The surface covered by this binder is mostly helical, rich in aromatic and aliphatic side chains, with charged and polar residues toward its ends. It belongs to a permease from Bacteroidota, and the sequence shown may be just one domain of that protein.

Target: MLNLYTILGWAGALFYITAYILVSAKKIQADKPLFHWLNITGGLLMVINALGQLDYPNVFVNAVWAIIGLFALYYYNKRT

The starting design was a 74-residue minibinder: MIGFQILQTRFMIKIARRDIADVEREIAEAEKNGASPEEIEDLKSMLRLAKIGLSLWESLLAFKEAQKAHDDNN

In silico complex, binder last:
């Protein structure tokens, strides 16, 4: 059954896949903040998906990963 | 659904490892270019956080794989 949690989970996966492409293609120096924004957004969507599945360990790890992304984004914003 | 969760977790480990390698490269370049001690410390803090993230994803994978192995054996 396709429901909101499933849709948000696939959206989150797309953000994570895009982030992986950026880091793998060595475009990271040209757009490092984008890599972190993709991980933050993907992580938050995956938190919602994992909550819908009652997968609390996955909720925790995705939440922490998003928080790590926020710290990284703060760093890159101040390097201007 | 556990199989999809394992696949996702393995994918995130790959992302985390690539991010760590990239931050290590940034630190080496910053040191070569004479970056300020503050900039180098910020990069090292990011490296520490990325390694924590990797450890969390690896722990989650181990948990999910143990759970699957138990389920497969009843």
């Amino acid at each position: 059954m396709l429901n909101l949690y499933t849709i948000l989970g696939w959206a989150g996966a797309l953000f994570y896949i895009t982030a992986y492409i950026l880091v793998s293609a060595k475009k990271i120096q040209a757009d490092k903040p984008l890599f972190h924004w993709l991980n933050i957004t993907g992580g938050l969507l995956m938190v919602i998906n994992a909550l819908g599945q009652l997968d609390y360990p996955n909720v925790f790890v995705n939440a922490v990963w998003a928080i790590i992304g926020l710290f990284a984004l703060y760093y890159y914003n101040k390097r201007t | 659904m556990i199989g999809f969760q394992i696949l996702q977790t393995r994918f995130m480990i790959k992302i985390a490892r690539r991010d760590i390698a990239d931050v290590e490269r940034e630190i080496a370049e910053a040191e070569k270019n004479g970056a300020s001690p503050e900039e180098i410390e910020d990069l090292k803090s990011m490296l520490r956080l990325a390694k924590i993230g990797l450890s969390l994803w690896e722990s989650l994978l181990a948990f999910k794989e143990a759970q699957k192995a138990h389920d497969d054996n009843n």

Every structure here is a prediction, and every verdict on binding comes from computationally assessing the modelled interface rather than from experiment.

The binder's first helix lay along the target's Tyr16, Tyr20 and Phe35, while its second followed the stretch from Pro57 to Arg79. A script chose the mutations, and each variant was built on the working design, meaning the best so far, and compared with it.

K14R/L56M changed a residue on each helix. The binder's Lys14 only grazed the target's Tyr20, while its Leu56 rested on Val61 and Val64. Predicted binding was unchanged, and the pair was set aside. Arg14 stayed marginal, and Met56 added the target's Phe60 to the valine contacts, though the binder's Gln5 lost its hydrogen bond to Asp55. Both swaps preserved side-chain character, which may explain the tie.

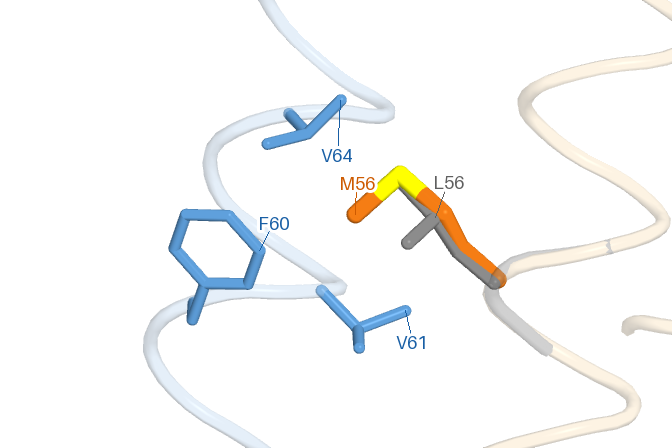
L56M beside the target's Phe60, Val61 and Val64, with the old side chain in gray, the new one in orange and target residues in blue. In every panel, a dashed line is a polar contact in that particular model; a bond that most other predictions lack is treated as absent in the text.

Q8H/F11L altered the first helix, where Gln8 touched the target's Met46 and Phe11 lay against its Tyr16, Ile17 and Tyr20. This variant ranked about level with the working design and was not kept. His8 reached Tyr16 as well as Met46, and Leu11 retained the phenylalanine's partners. The separate effects of the mutations could not be read from this result.

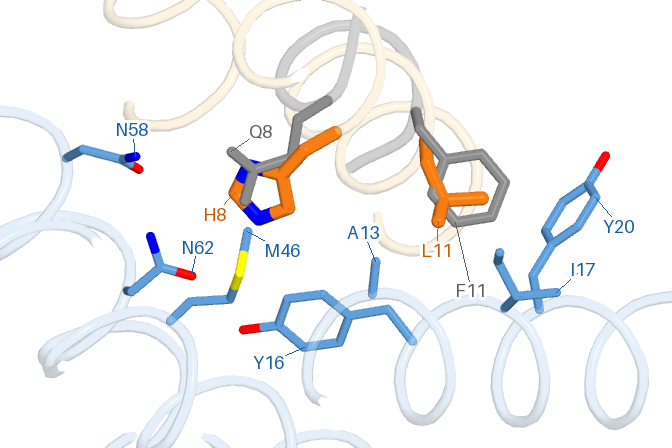
Q8H and F11L with target residues including Tyr16, Ile17, Tyr20 and Met46.

M1D/I2V replaced the binder's first two residues, neither of which had a lasting contact with the target. Predicted binding was improved, and this became the working design. Asp1 and Val2 made no stable contacts either, so the interface offers no explanation. An aspartate can stabilize the start of a helix, but that is conjecture here, and neither mutation was tested alone.

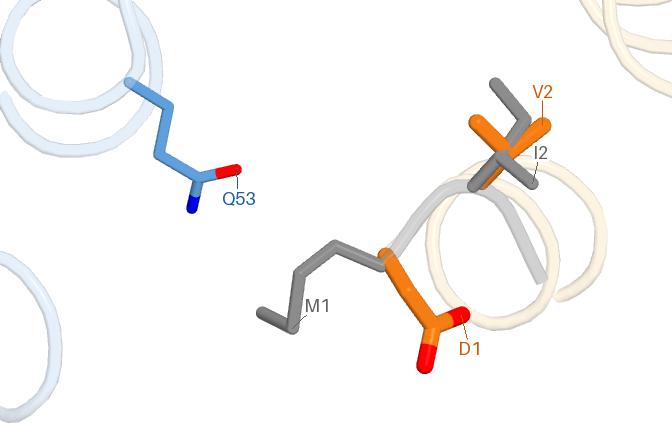
M1D and I2V shown with the target's Gln53.

F11Q put a polar amide in place of the ring that covered the target's Tyr16, Ile17 and Tyr20. The variant scored about the same, so Phe11 stayed. Gln11 held on to Tyr20 alone. Giving up the other contacts at no evident cost suggests that the phenylalanine was contributing less than its size implied.

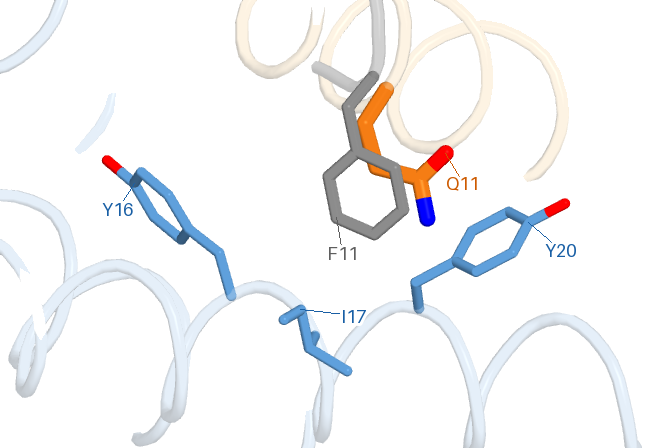
F11Q against the target's Tyr16, Ile17 and Tyr20.

W57L exchanged a tryptophan on the second helix that packed against the target's Val61, Asn62 and Trp65. It was predicted to weaken binding severely and was discarded. The complex could no longer be modelled with confidence, leaving no new contacts to interpret. Leucine is hydrophobic too, so the likely shortfall was the broad, flat surface of the indole ring.

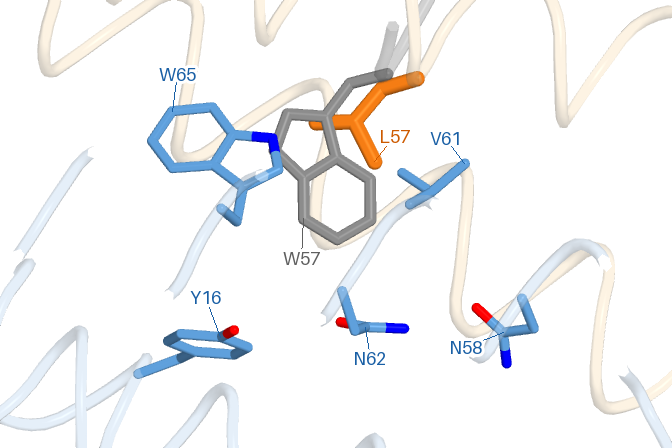
W57L with target residues including Val61, Asn62 and Trp65.

G53Q added a side chain one helical turn away, where the binder's glycine just brushed the target's Trp65 and Ile68. This variant ranked far lower and was dropped. Gln53 did pack against both residues, but the binder's Asp19 came off Phe35, its Asp22 lost a salt bridge to Lys32, and its Ser45 left Tyr75. Glycine probably allowed a close approach that the larger, polar side chain obstructed, so a local gain came with losses on both helices.

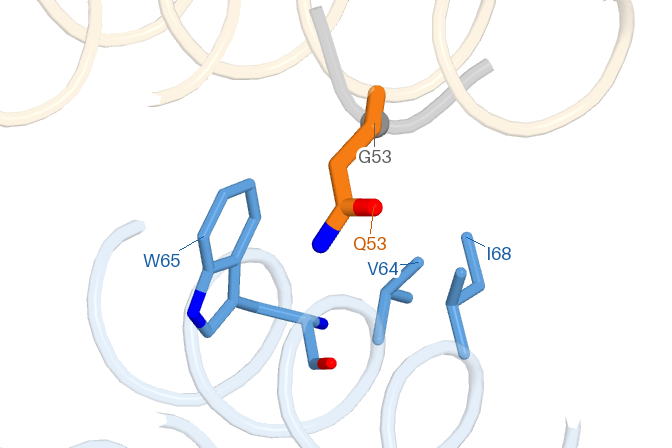
G53Q facing the target's Val64, Trp65 and Ile68.

D19Y swapped an acid for an aromatic ring. The binder's Asp19 had formed a salt bridge with the target's Lys32 and touched Phe35. The variant was expected to be a stronger binder and took over as the working design. Tyr19 packed against Ile28, Phe35 and His36, while the binder's Glu26 traded its hydrogen bond with Tyr76 for salt bridges to Lys32 and Arg79. The tyrosine plausibly suited this largely aromatic patch better, with nearby acids still available to pair with the lysine.

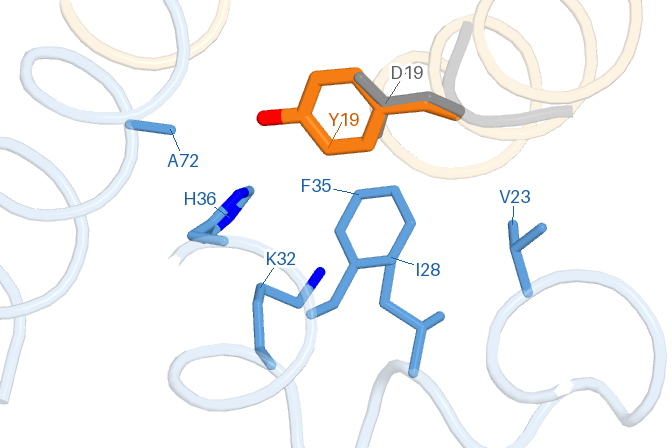
D19Y with target residues including Ile28, Lys32, Phe35 and His36.

Q8N shortened the binder side chain resting on the target's Met46 by one carbon. Predicted binding held steady, and Gln8 was retained. Asn8 still reached Met46, and the binder's Phe4 picked up contacts with Ala13 and Met46. The exact length of this amide seemed to matter little.

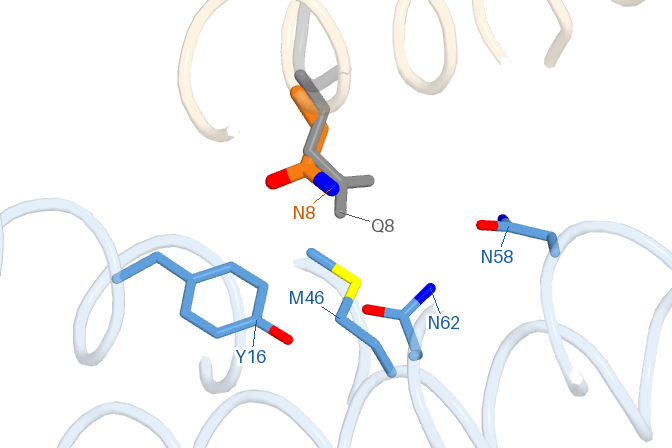
Q8N near the target's Tyr16, Met46, Asn58 and Asn62.

M46W/L56I changed two hydrophobic residues on the second helix. The binder's own Met46 lay on the target's Phe71, Ala72 and Tyr75, and Leu56 now touched Phe60 as well as Val61 and Val64. The pair scored far below the working design and was rejected. Trp46 gained His36 but lost Phe71, Ile56 lost Phe60, and the salt bridge from the binder's Glu38 to Lys78 disappeared. A bulky ring replacing flexible methionine could have spoiled the fit, as could isoleucine's branching near the backbone, and this variant cannot separate the two.

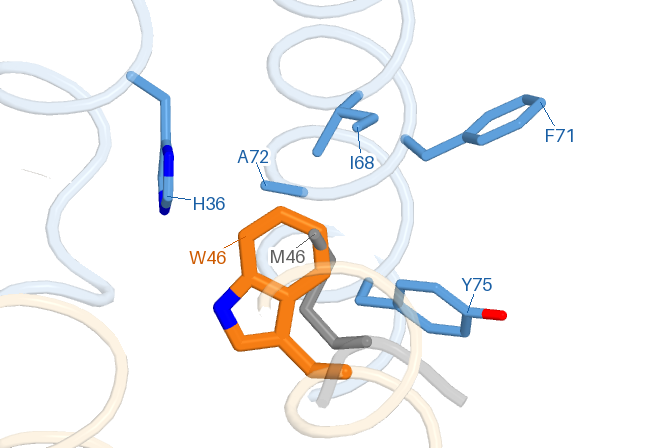
M46W among the target's His36, Ile68, Phe71, Ala72 and Tyr75.

W57I returned to the binder tryptophan seated on the target's Val61, Asn62 and Trp65. Predicted binding was reduced, and the tryptophan stayed. Ile57 kept Val61 and Trp65 but not Asn62, and the binder's Leu49 and Leu56 slipped off Ile68 and Val61, respectively. Together with the leucine result, this suggests that a smaller aliphatic side chain could not fill the space or support the neighboring packing.

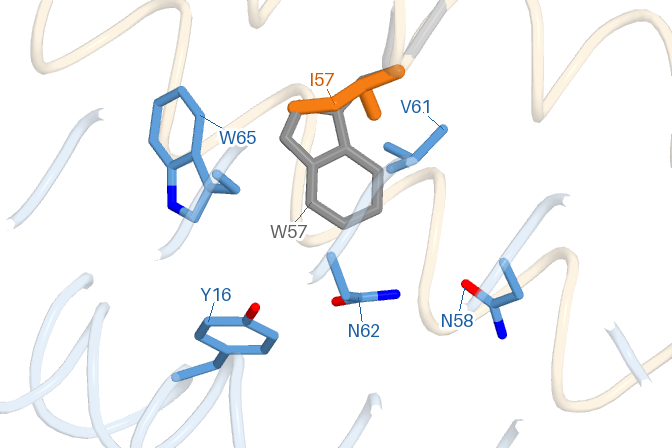
W57I with target residues including Val61, Asn62 and Trp65.

R18A trimmed a binder arginine that lay along the target's Tyr20, Val23 and Ser24 and hydrogen-bonded to the serine. The ranking hardly moved, and the mutation was not adopted. Ala18 touched only Val23. The arginine's extra contacts were apparently dispensable, perhaps because a long, mobile side chain gains little from holding one position.

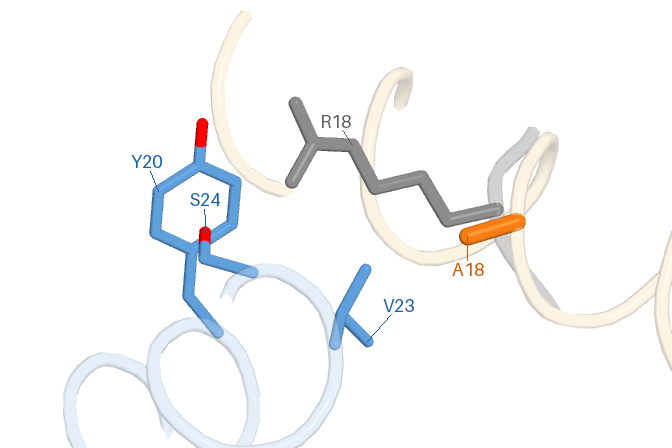
R18A beside the target's Tyr20, Val23 and Ser24.

F11L came up again, this time alone, at the binder position facing the target's Tyr16, Ile17 and Tyr20. It was predicted to strengthen binding and joined the working design. Leu11 had the same partners as phenylalanine, so the contacts do not account for the gain, although a more compact hydrophobe may have fitted more comfortably. The earlier tie involving F11L included Q8H and preceded M1D/I2V and D19Y, so either the partner mutation or the background could explain the difference.

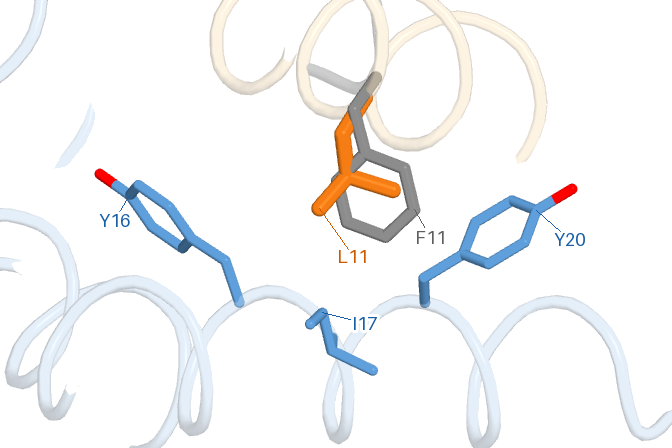
F11L against the target's Tyr16, Ile17 and Tyr20.

R18N placed a short amide at the binder's Arg18, which by now touched only the target's Tyr20 and Val23. Predicted binding was essentially the same, so arginine remained. Like alanine, Asn18 contacted just Val23, reinforcing the impression that this position needed neither length nor positive charge.

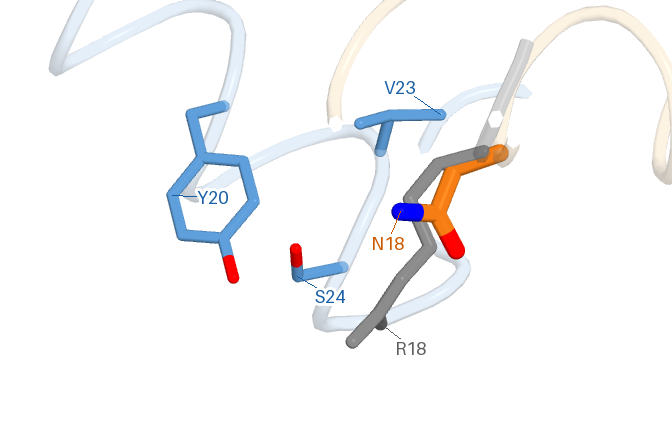
R18N beside the target's Tyr20, Val23 and Ser24.

D22S removed a binder carboxylate that hydrogen-bonded to the target's Gln29 and formed a salt bridge with Lys32. The variant was expected to be a weaker binder and was left behind. Ser22 managed a hydrogen bond to Lys32 but lost Gln29. A neutral hydroxyl was probably a poor substitute for an acid that could both complement the lysine's charge and accept a bond from the glutamine.

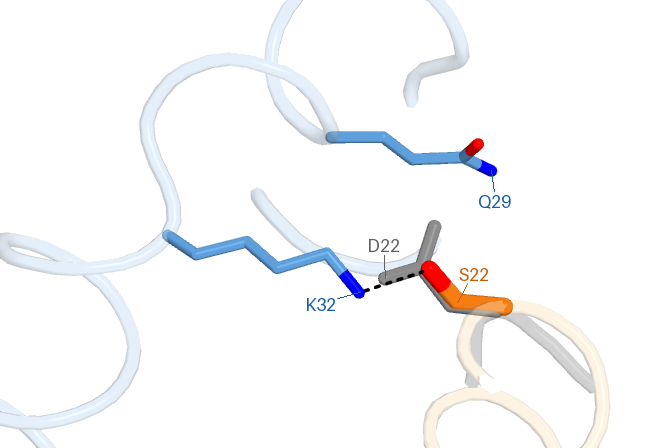
D22S with the target's Gln29 and Lys32.

E38R/K64E reversed charges at opposite ends of the second helix, where Glu38 paired with the target's Lys78 and Lys64 with its Asp55. The variant ranked alongside the working design, which stayed in place. Arg38 now sat near the like-charged Lys78, and Glu64 found a hydrogen bond to Asn58. Both original salt bridges were gone, suggesting that these outlying pairs contributed little, though the new bond may have offset some loss.

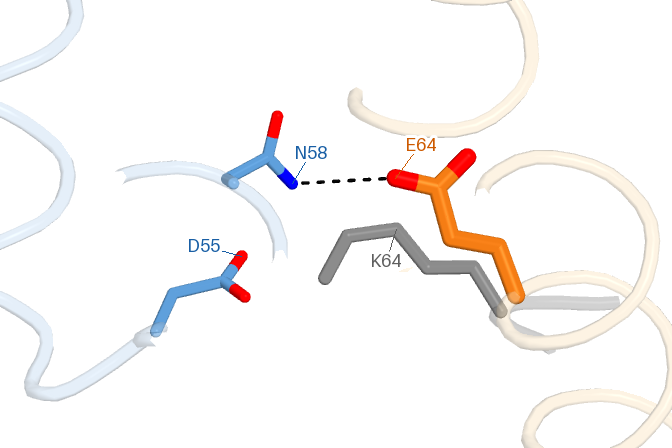
K64E near the target's Asp55 and Asn58.

D42A cut back a binder aspartate that packed against the target's Tyr75 and paired with Lys78. It scored below the working design and was not carried forward. Ala42 scarcely reached Tyr75, the binder's Glu38 also lost its bridge to Lys78, and Glu39 came away from Arg79. Asp42 therefore seemed to secure this end of the interface through both packing and charge.

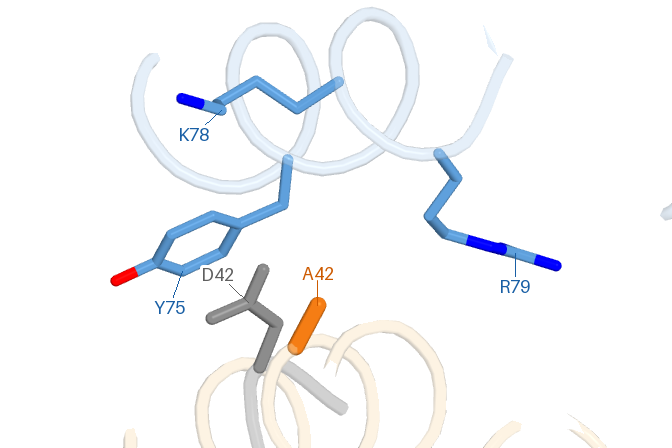
D42A facing the target's Tyr75, Lys78 and Arg79.

F4Y added a hydroxyl to the binder ring lying against the target's Trp10. There was no clear change in predicted binding, and Phe4 was kept. Tyr4 made the same contact, which suggests that the ring supplied the packing and the hydroxyl added little.

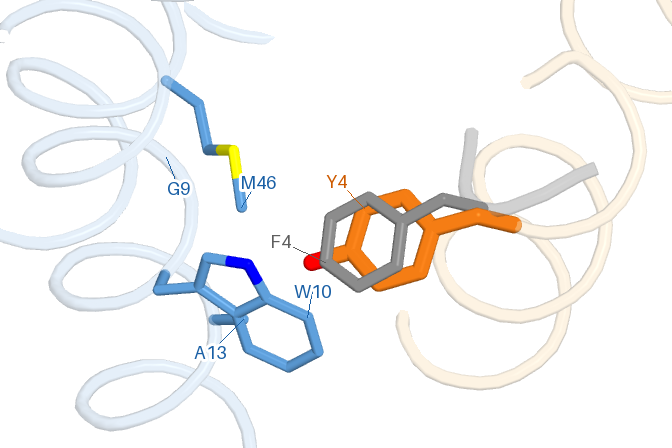
F4Y with the target's Gly9, Trp10, Ala13 and Met46.

E38D kept the negative charge but shortened the binder side chain bridging to the target's Lys78. The two designs scored similarly, so glutamate stayed. Asp38 had no persistent target contact. As with the charge reversal, losing this bridge seemed cheap, possibly because the binder's Asp42 still paired with the same lysine.

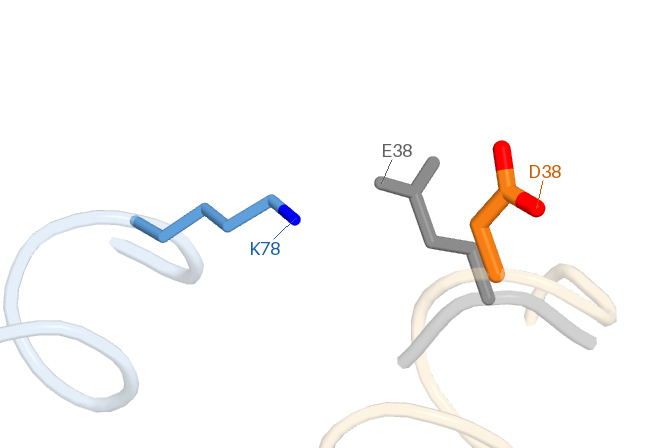
E38D shown with the target's Lys78.

Y19F took the hydroxyl off the binder tyrosine that packed against the target's Phe35 and His36. This was predicted to weaken binding, and Tyr19 was retained. Phe19 kept both contacts and added Ala30, but the polar network beside it rearranged. The binder's Asp22 exchanged Gln29 and Lys32 for the backbone of Ala30, while Glu26 lost Lys32 and ended up near the like-charged Asp31. The hydroxyl may have helped maintain that network, although no hydrogen bond from it to the target was identified.

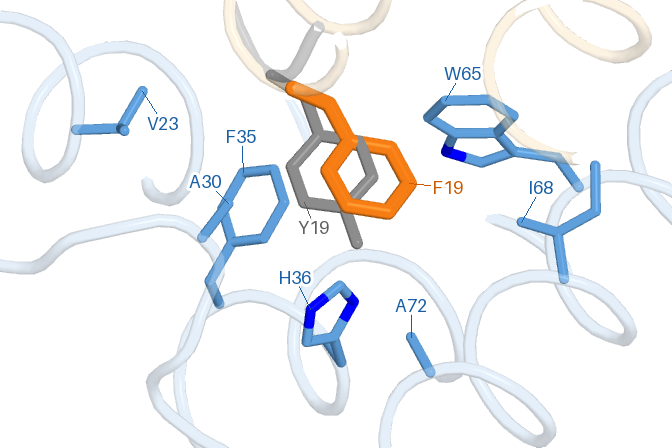
Y19F with target residues including Ala30, Phe35 and His36.

The best design overall carried M1D/I2V/F11L/D19Y. It ranked far higher than the starting design, and its interface was predicted with confidence.

Final design: DVGFQILQTRLMIKIARRYIADVEREIAEAEKNGASPEEIEDLKSMLRLAKIGLSLWESLLAFKEAQKAHDDNN

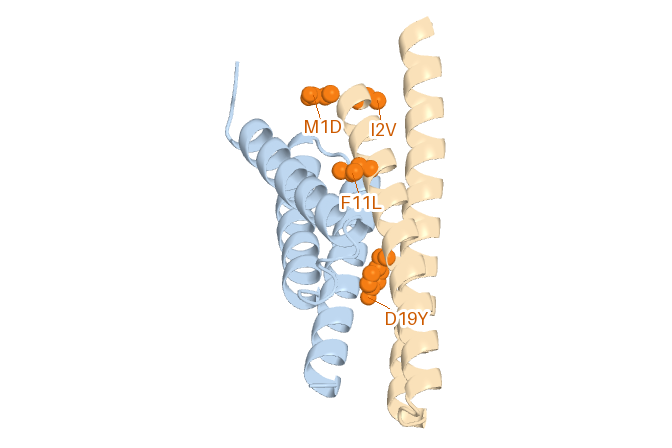
The final complex, with the target in pale blue, the binder in pale orange and side chains that differ from the start as orange spheres.

For this target, the predictions favor a close-fitting hydrophobic center. On the binder's second helix, that means tryptophan at 57 against the target's Val61, Asn62 and Trp65, with glycine at 53 leaving room for Trp65 and Ile68. Smaller aliphatic residues at 57 and glutamine at 53 are best avoided, as is the combination of Trp46 and Ile56. On the first helix, they favor leucine at 11 against the target's Tyr16, Ile17 and Tyr20, and tyrosine at 19, in preference to aspartate or phenylalanine, against Phe35 and His36.

Around that center, the predictions favor keeping the binder's Asp22 for the target's Gln29 and Lys32, and its Asp42 for Tyr75 and Lys78, rather than substituting small neutral residues. The Asp1/Val2 pair is also favored, though unexplained. Binder positions 4, 8, 14, 18, 38 and 64 tolerated the changes tried, some only in pairs, so the priority lies with the central fit and those aspartates at 22 and 42.